# Substitutions in a minibinder against helicase ARIP4-like

Target, helicase ARIP4-like from Caligidae (possibly a single domain): MALLKLNREKEAERDCTLAISLDPTYAKAYIRRAYARSGLKRYSDAITDYEKVLEIEPKNKMAKTEIEKLRLLDRSPSKKPLNPSPPLRKI

Starting minibinder, 72 residues: MSAAKLRKLRKGIRVMFRVMDRALGNDDEDEEEEELSEEEEIAEIAEMFRLAEEEGLDFSANRRFFEAIFLA

The predicted pose of the binder on its target:
Amino acid sequence: MALLKLNREKEAERDCTLAISLDPTYAKAYIRRAYARSGLKRYSDAITDYEKVLEIEPKNKMAKTEIEKLRLLDRSPSKKPLNPSPPLRKI
Amino acid sequence: MSAAKLRKLRKGIRVMFRVMDRALGNDDEDEEEEELSEEEEIAEIAEMFRLAEEEGLDFSANRRFFEAIFLA
């Protein structure tokens, strides 16, 4: 049951990567790759793809919601918040 | 590659994404269904794979998967 879904997710990720190489501004390809990566439990990679969606479509609320959800999932196993909240000093 | 071939590849990719979205059950059912029949969808996807191979694009794993479905 779960193994069939994992096989679909791997193939979906591959297809989306090739589609992105042909059309780098096709937001749906990034959405689909993020979804596939999430199903593979590759949460940080999926977040990166959804962030690309927001670069293409800044008003995409679904991408924003999915990023928040994925950040909660990406805490496993106990990953701390990514960066310090305030921006680091860069002189 | 030519602009015509790239356009055909992009069209096939869009058809493929629609088919996969439907298979994943991710639609809200408020999407507009295209006029394409399932046979036409399969033909567009098959043409996309054919053109991609002419261009040396590495679709081999997904091409084998679609060939098993399409030719079976």

The site centred on a target helix bearing Asp15, Leu18, Ala19 and Leu22, the following loop with Asp23 and Tyr26, and a second helix with Lys28 and Arg32. The binder met it with helix 1, a loop and the start of helix 3. All structures and binding effects were computed with a model, and none was measured.

## Arg10Leu/Leu57Glu

Predicted binding was greatly reduced, and the variant had no reliable pose. Binder Arg10 had formed a salt bridge with target Asp23 and a hydrogen bond to the Leu22 backbone, while binder Leu57 had rested against Leu22. Losing the polar contacts, placing a charge beside a hydrophobic residue, or both could have been responsible.

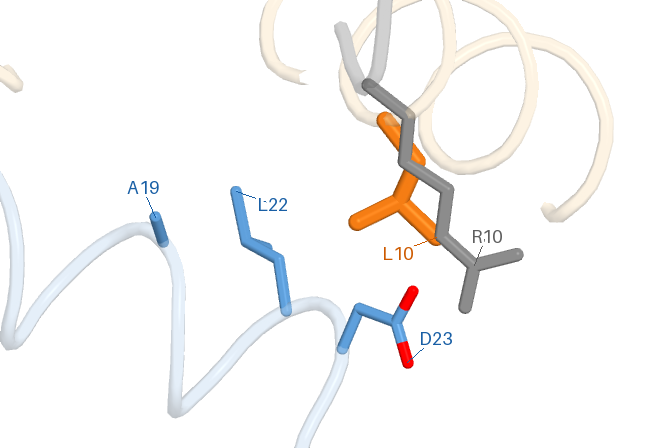
Arg10Leu near target Ala19, Leu22 and Asp23, with the old side chain gray, the new one orange and target residues blue. Here and below, any dashes link polar atoms that lie close in one sampled model; the text goes by what most predictions agree on, which may be fewer bonds.

## Leu57Tyr

Predicted binding was essentially unchanged, so the starting design remained the current lead. Tyrosine lay against target Leu22 as leucine had, and binder Phe59 also reached Leu22. This loop position apparently had room for a ring.

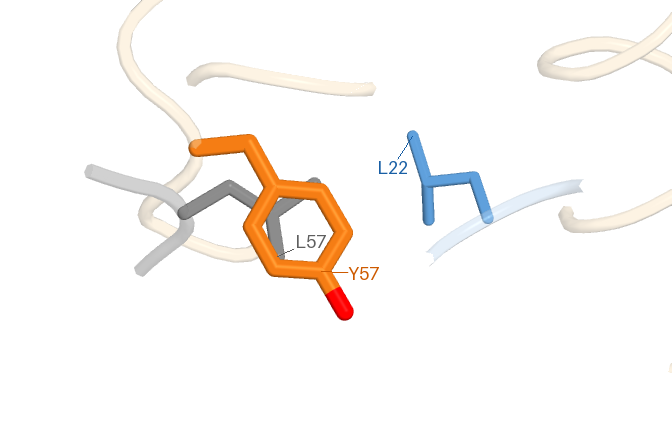
Leu57Tyr beside target Leu22.

## Phe66Met

This variant came out level in the prediction. Neither side chain at this helix 3 position touched the target consistently, and a new contact between binder Phe59 and target Leu22 brought no evident benefit.

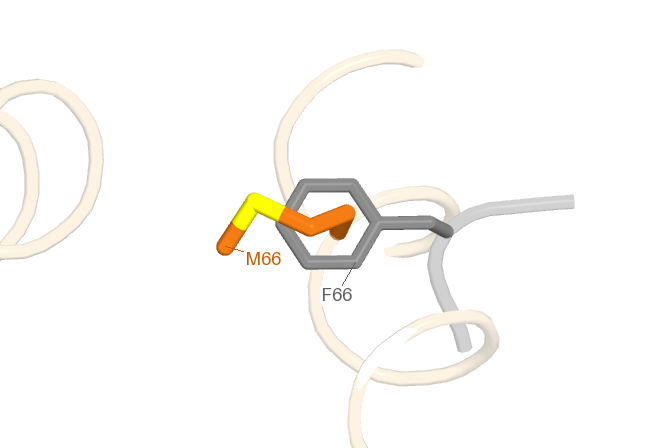
Phe66Met, with the old binder overlaid on the new pose and no target residue close enough to draw.

## Phe66Leu

Leucine also ranked alongside the current lead. It made no lasting target contact either, suggesting that the interface did not depend on a ring at position 66.

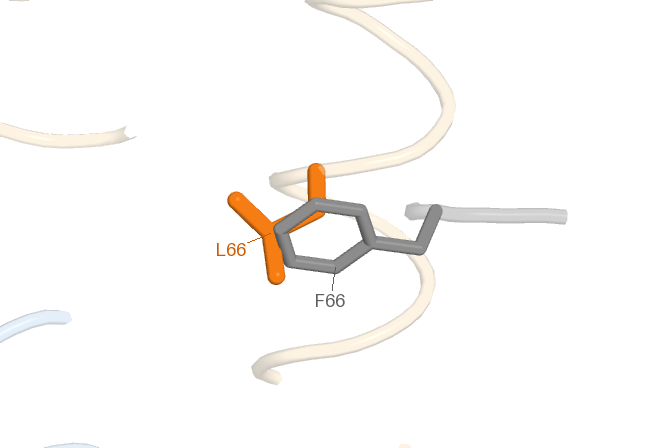
Phe66Leu, with the old binder overlaid on the new pose and no target residue within drawing range.

## Leu9Trp/Met20Leu

The pair came out behind in the prediction and could not be placed confidently on the target. In helix 1, Leu9 had only grazed target Leu22, and Met20 had brushed Asp15 and Arg32. A bulky indole or a branched leucine may have fitted poorly, but their effects were not separated.

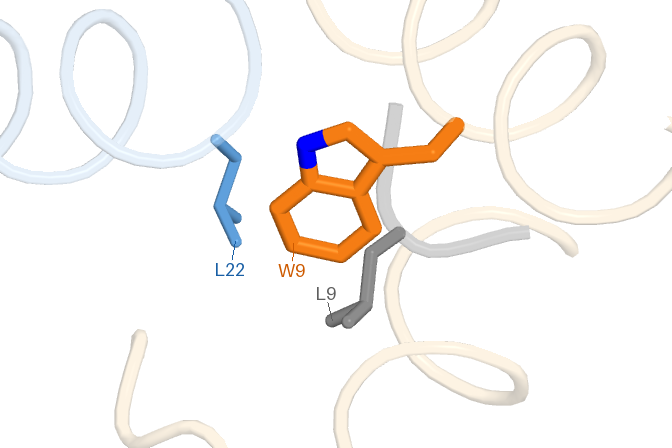
Leu9Trp near target Leu22.

## Arg14Met

Predicted binding stayed about the same. Methionine kept the contact with target Tyr26, although binder Ile13 lost its contact with Leu22. An uncharged chain seemed able to stand in for arginine against the ring.

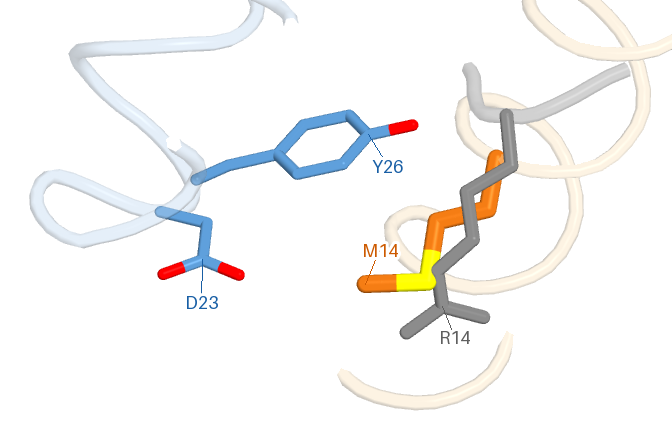
Arg14Met near target Asp23 and Tyr26.

## Arg10Tyr

This variant ranked lower, with no dependable pose. Tyrosine lacked the positive charge that had paired with target Asp23 and was probably less able to reach the Leu22 backbone. Made alone, this substitution supported a role for Arg10 in positioning helix 1.

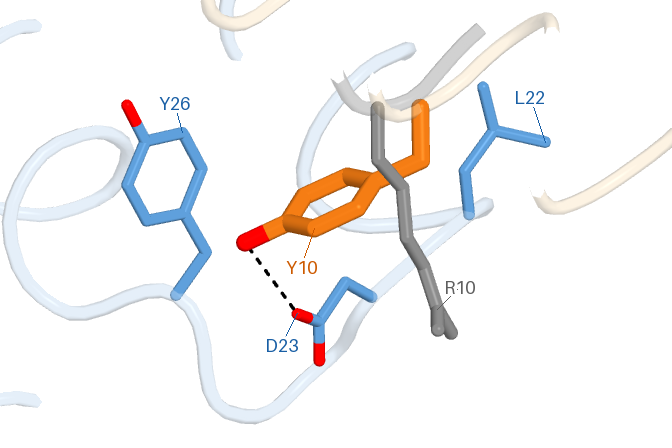
Arg10Tyr near target Leu22, Asp23 and Tyr26.

## Ile69His

Ile69His came out ahead in the prediction and became the current lead. Neither residue at this helix 3 position held a steady contact with the target. Elsewhere, binder Phe59 gained packing on target Ala19, and the backbone of binder Ser60 formed a hydrogen bond with Asp15. The effect was presumably indirect, and the contacts did not reveal how it arose.

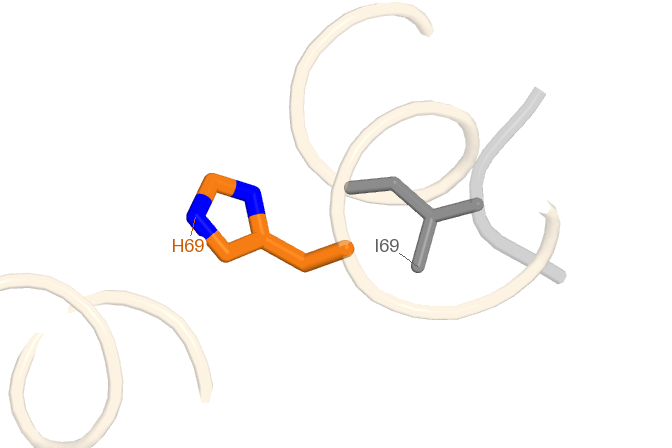
Ile69His, with the old binder overlaid on the new pose and no target residue near enough to show.

## Asn62Phe

Predicted binding was greatly improved, and the substitution was carried forward. Asn62, early in helix 3, had packed on target Asp15 and hydrogen-bonded to it through both side chain and backbone. Phenylalanine gave up the side-chain bond but kept the rest. Binder Ala61 gained contact with Asp15 and Phe17 with Ala19, while Ile13 lost Tyr26. The ring may have covered more surface while the backbone still satisfied the carboxylate.

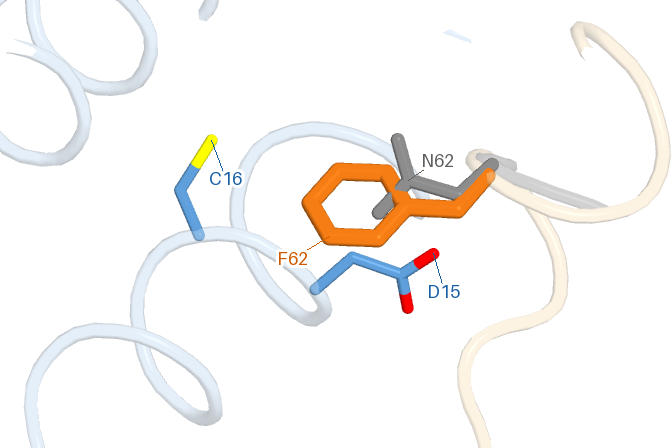
Asn62Phe beside target Asp15 and Cys16.

## Arg14His/Ser60Thr

The double variant ranked higher and became the current lead. In the preceding lead, binder Arg14 had formed a salt bridge with target Asp23. Histidine made a hydrogen bond instead and still packed on Tyr26, while Thr60 retained serine's backbone bond to Asp15. A compact polar ring may have suited the target loop, but neither substitution could be credited alone.

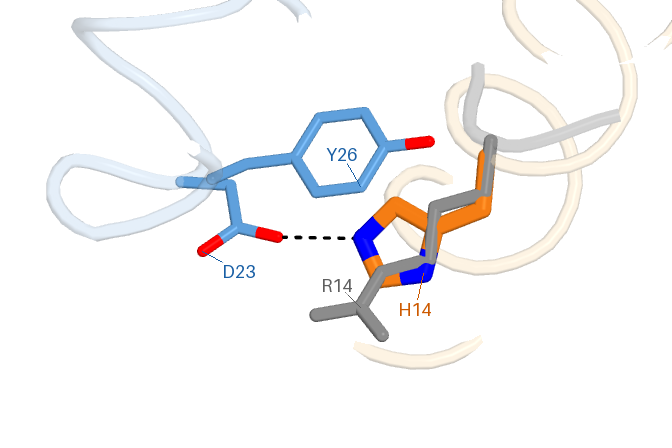
Arg14His beside target Asp23 and Tyr26.

## Phe59Leu

Leucine fell far behind in the prediction, although it touched target Asp15 and Leu18 just as phenylalanine had. Binder Leu57 shifted from target Leu22 to Leu18, and binder Asp58 gained a salt bridge with the target's Arg14. The larger, flat ring probably filled this spot better and held the binder loop in place.

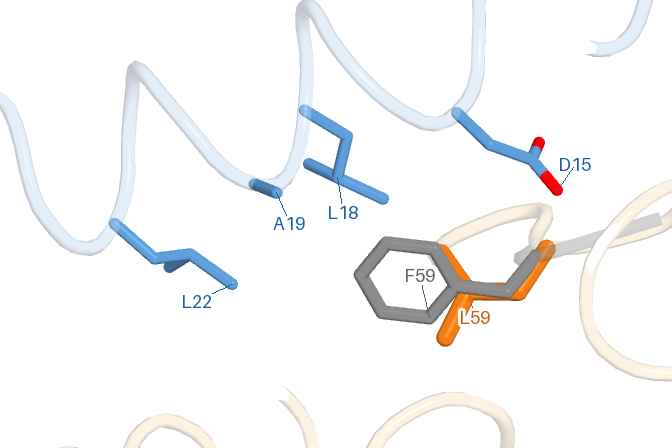
Phe59Leu near target Asp15, Leu18, Ala19 and Leu22.

## Phe59His/Thr60Tyr

Predicted binding was sharply reduced. His59 made only marginal contact with target Asp15 and Leu18, while Tyr60 leaned on Glu11 and lost the backbone bond to Asp15. Binder Leu57 and Asp58 changed partners as in Phe59Leu. That recurrence suggested that losing phenylalanine contributed, though Tyr60 may also have been costly.

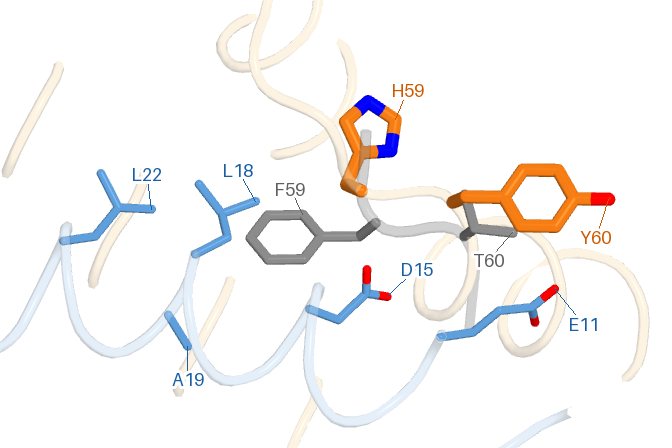
Phe59His/Thr60Tyr near target Glu11, Asp15, Leu18, Ala19 and Leu22.

## Leu6Tyr/Phe17Leu

This combination ranked below the current lead. In helix 1, Tyr6 kept its packing on target Leu22 and added a hydrogen bond to that residue's backbone, while binder Arg10 lost its own. Leu17 still reached target Tyr26, Lys28, Ala29 and Arg32, but no longer Cys16 or Ala19. Incomplete filling of this pocket was a plausible cause, though Tyr6 may have contributed.

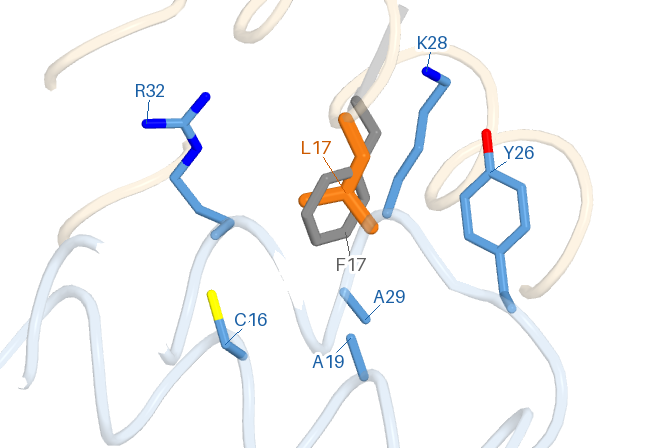
Phe17Leu among target Cys16, Ala19, Tyr26, Lys28, Ala29 and Arg32.

## Phe62Arg

Arginine came out far behind in the prediction. It formed a salt bridge with target Asp15, but the backbone hydrogen bonds from binder positions 60, 61 and 62 to that residue all disappeared. Binder Met20 also lost contact with target Arg32. One charge pair apparently could not replace the ring and the backbone network.

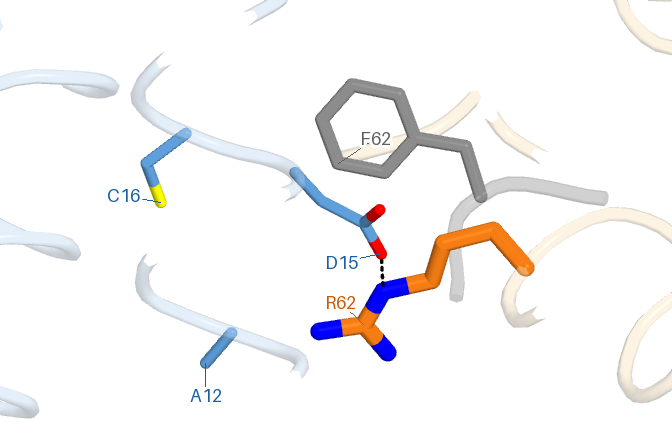
Phe62Arg near target Ala12, Asp15 and Cys16.

## Ile13Ser/Leu57Phe

Predicted binding hardly moved, and the current lead was retained. Binder Ile13 had packed on target Ala19, Leu22 and Tyr26, whereas serine only skimmed Leu22. Phe57 left Leu22 and lightly touched Leu18. New contacts from binder Leu9 to target Leu22 and from Ala61 to Ala12 may have compensated, but the tolerance was not clearly explained.

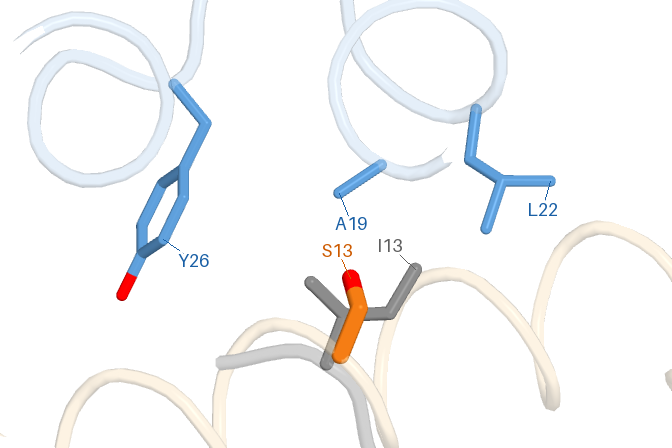
Ile13Ser near target Ala19, Leu22 and Tyr26.

## Ala61Glu

The variant ranked about even with the current lead. Glutamate preserved the backbone bond to target Asp15 and packed on Glu11 and Ala12, while bringing its negative charge close to Glu11. Position 61 seemed to contribute mainly through its backbone.

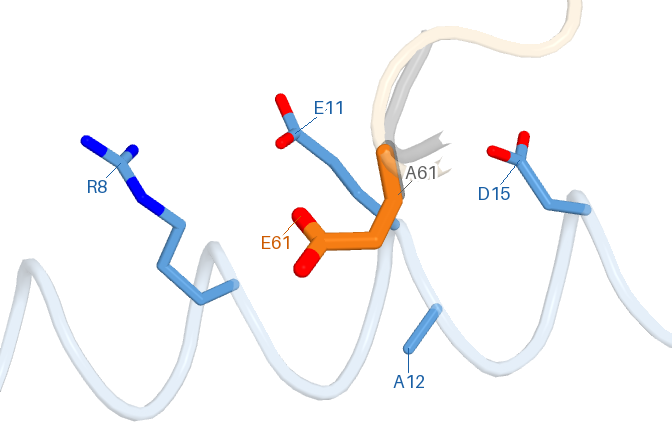
Ala61Glu near target Arg8, Glu11, Ala12 and Asp15.

## Phe17Asp

Predicted binding was reduced. Aspartate gained a hydrogen bond to target Tyr26 and a salt bridge with Arg32, but lost packing on Cys16, Ala19 and Ala29. Binder His14 also lost its bond to Asp23, and Phe62 its packing on Asp15. As with leucine, the smaller side chain probably left the hydrophobic part of the pocket unfilled.

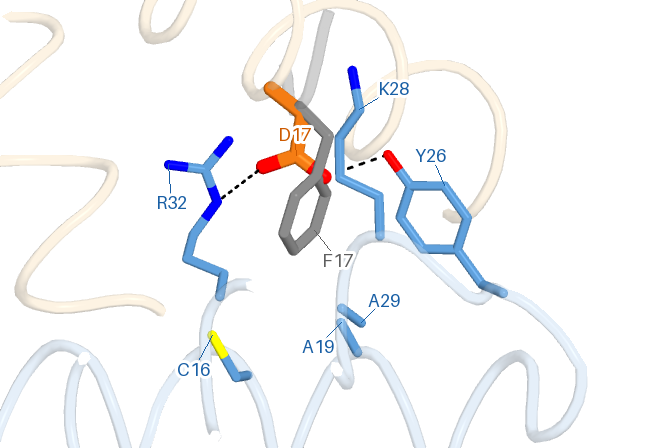
Phe17Asp among target Cys16, Ala19, Tyr26, Lys28, Ala29 and Arg32.

## The final design and what the target favored

The best design carried Arg14His/Ser60Thr/Asn62Phe/Ile69His. It ranked far above the start, with a confidently predicted interface.

Final sequence: MSAAKLRKLRKGIHVMFRVMDRALGNDDEDEEEEELSEEEEIAEIAEMFRLAEEEGLDFTAFRRFFEAHFLA

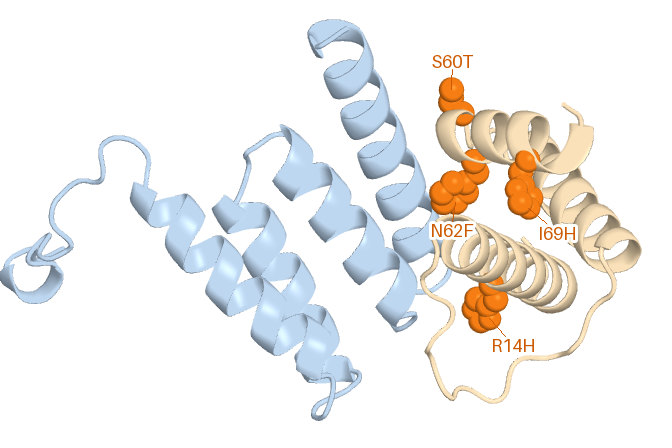
The final complex, with the target pale blue, the binder pale orange and side chains that differ from the start shown as orange spheres.

The predictions favored three phenylalanines on the binder: Phe17 in the pocket spanning target Cys16 to Arg32, Phe59 against Asp15 and Leu18, and Phe62 over Asp15. They also favored keeping the backbone of binder positions 60 to 62 hydrogen-bonded to Asp15. At the target loop, they supported Arg10, which bonded to the Leu22 backbone. His14 beside target Asp23 and Tyr26, together with Thr60, was favored as a pair, and His69 appeared to help indirectly.

Binder positions 57, 61 and 66 tolerated some variation, as did 13 in one paired change. The predictions argued against replacing Arg10 with an uncharged residue, shrinking the side chains at 17 or 59, and trading any of the three phenylalanines for a salt bridge.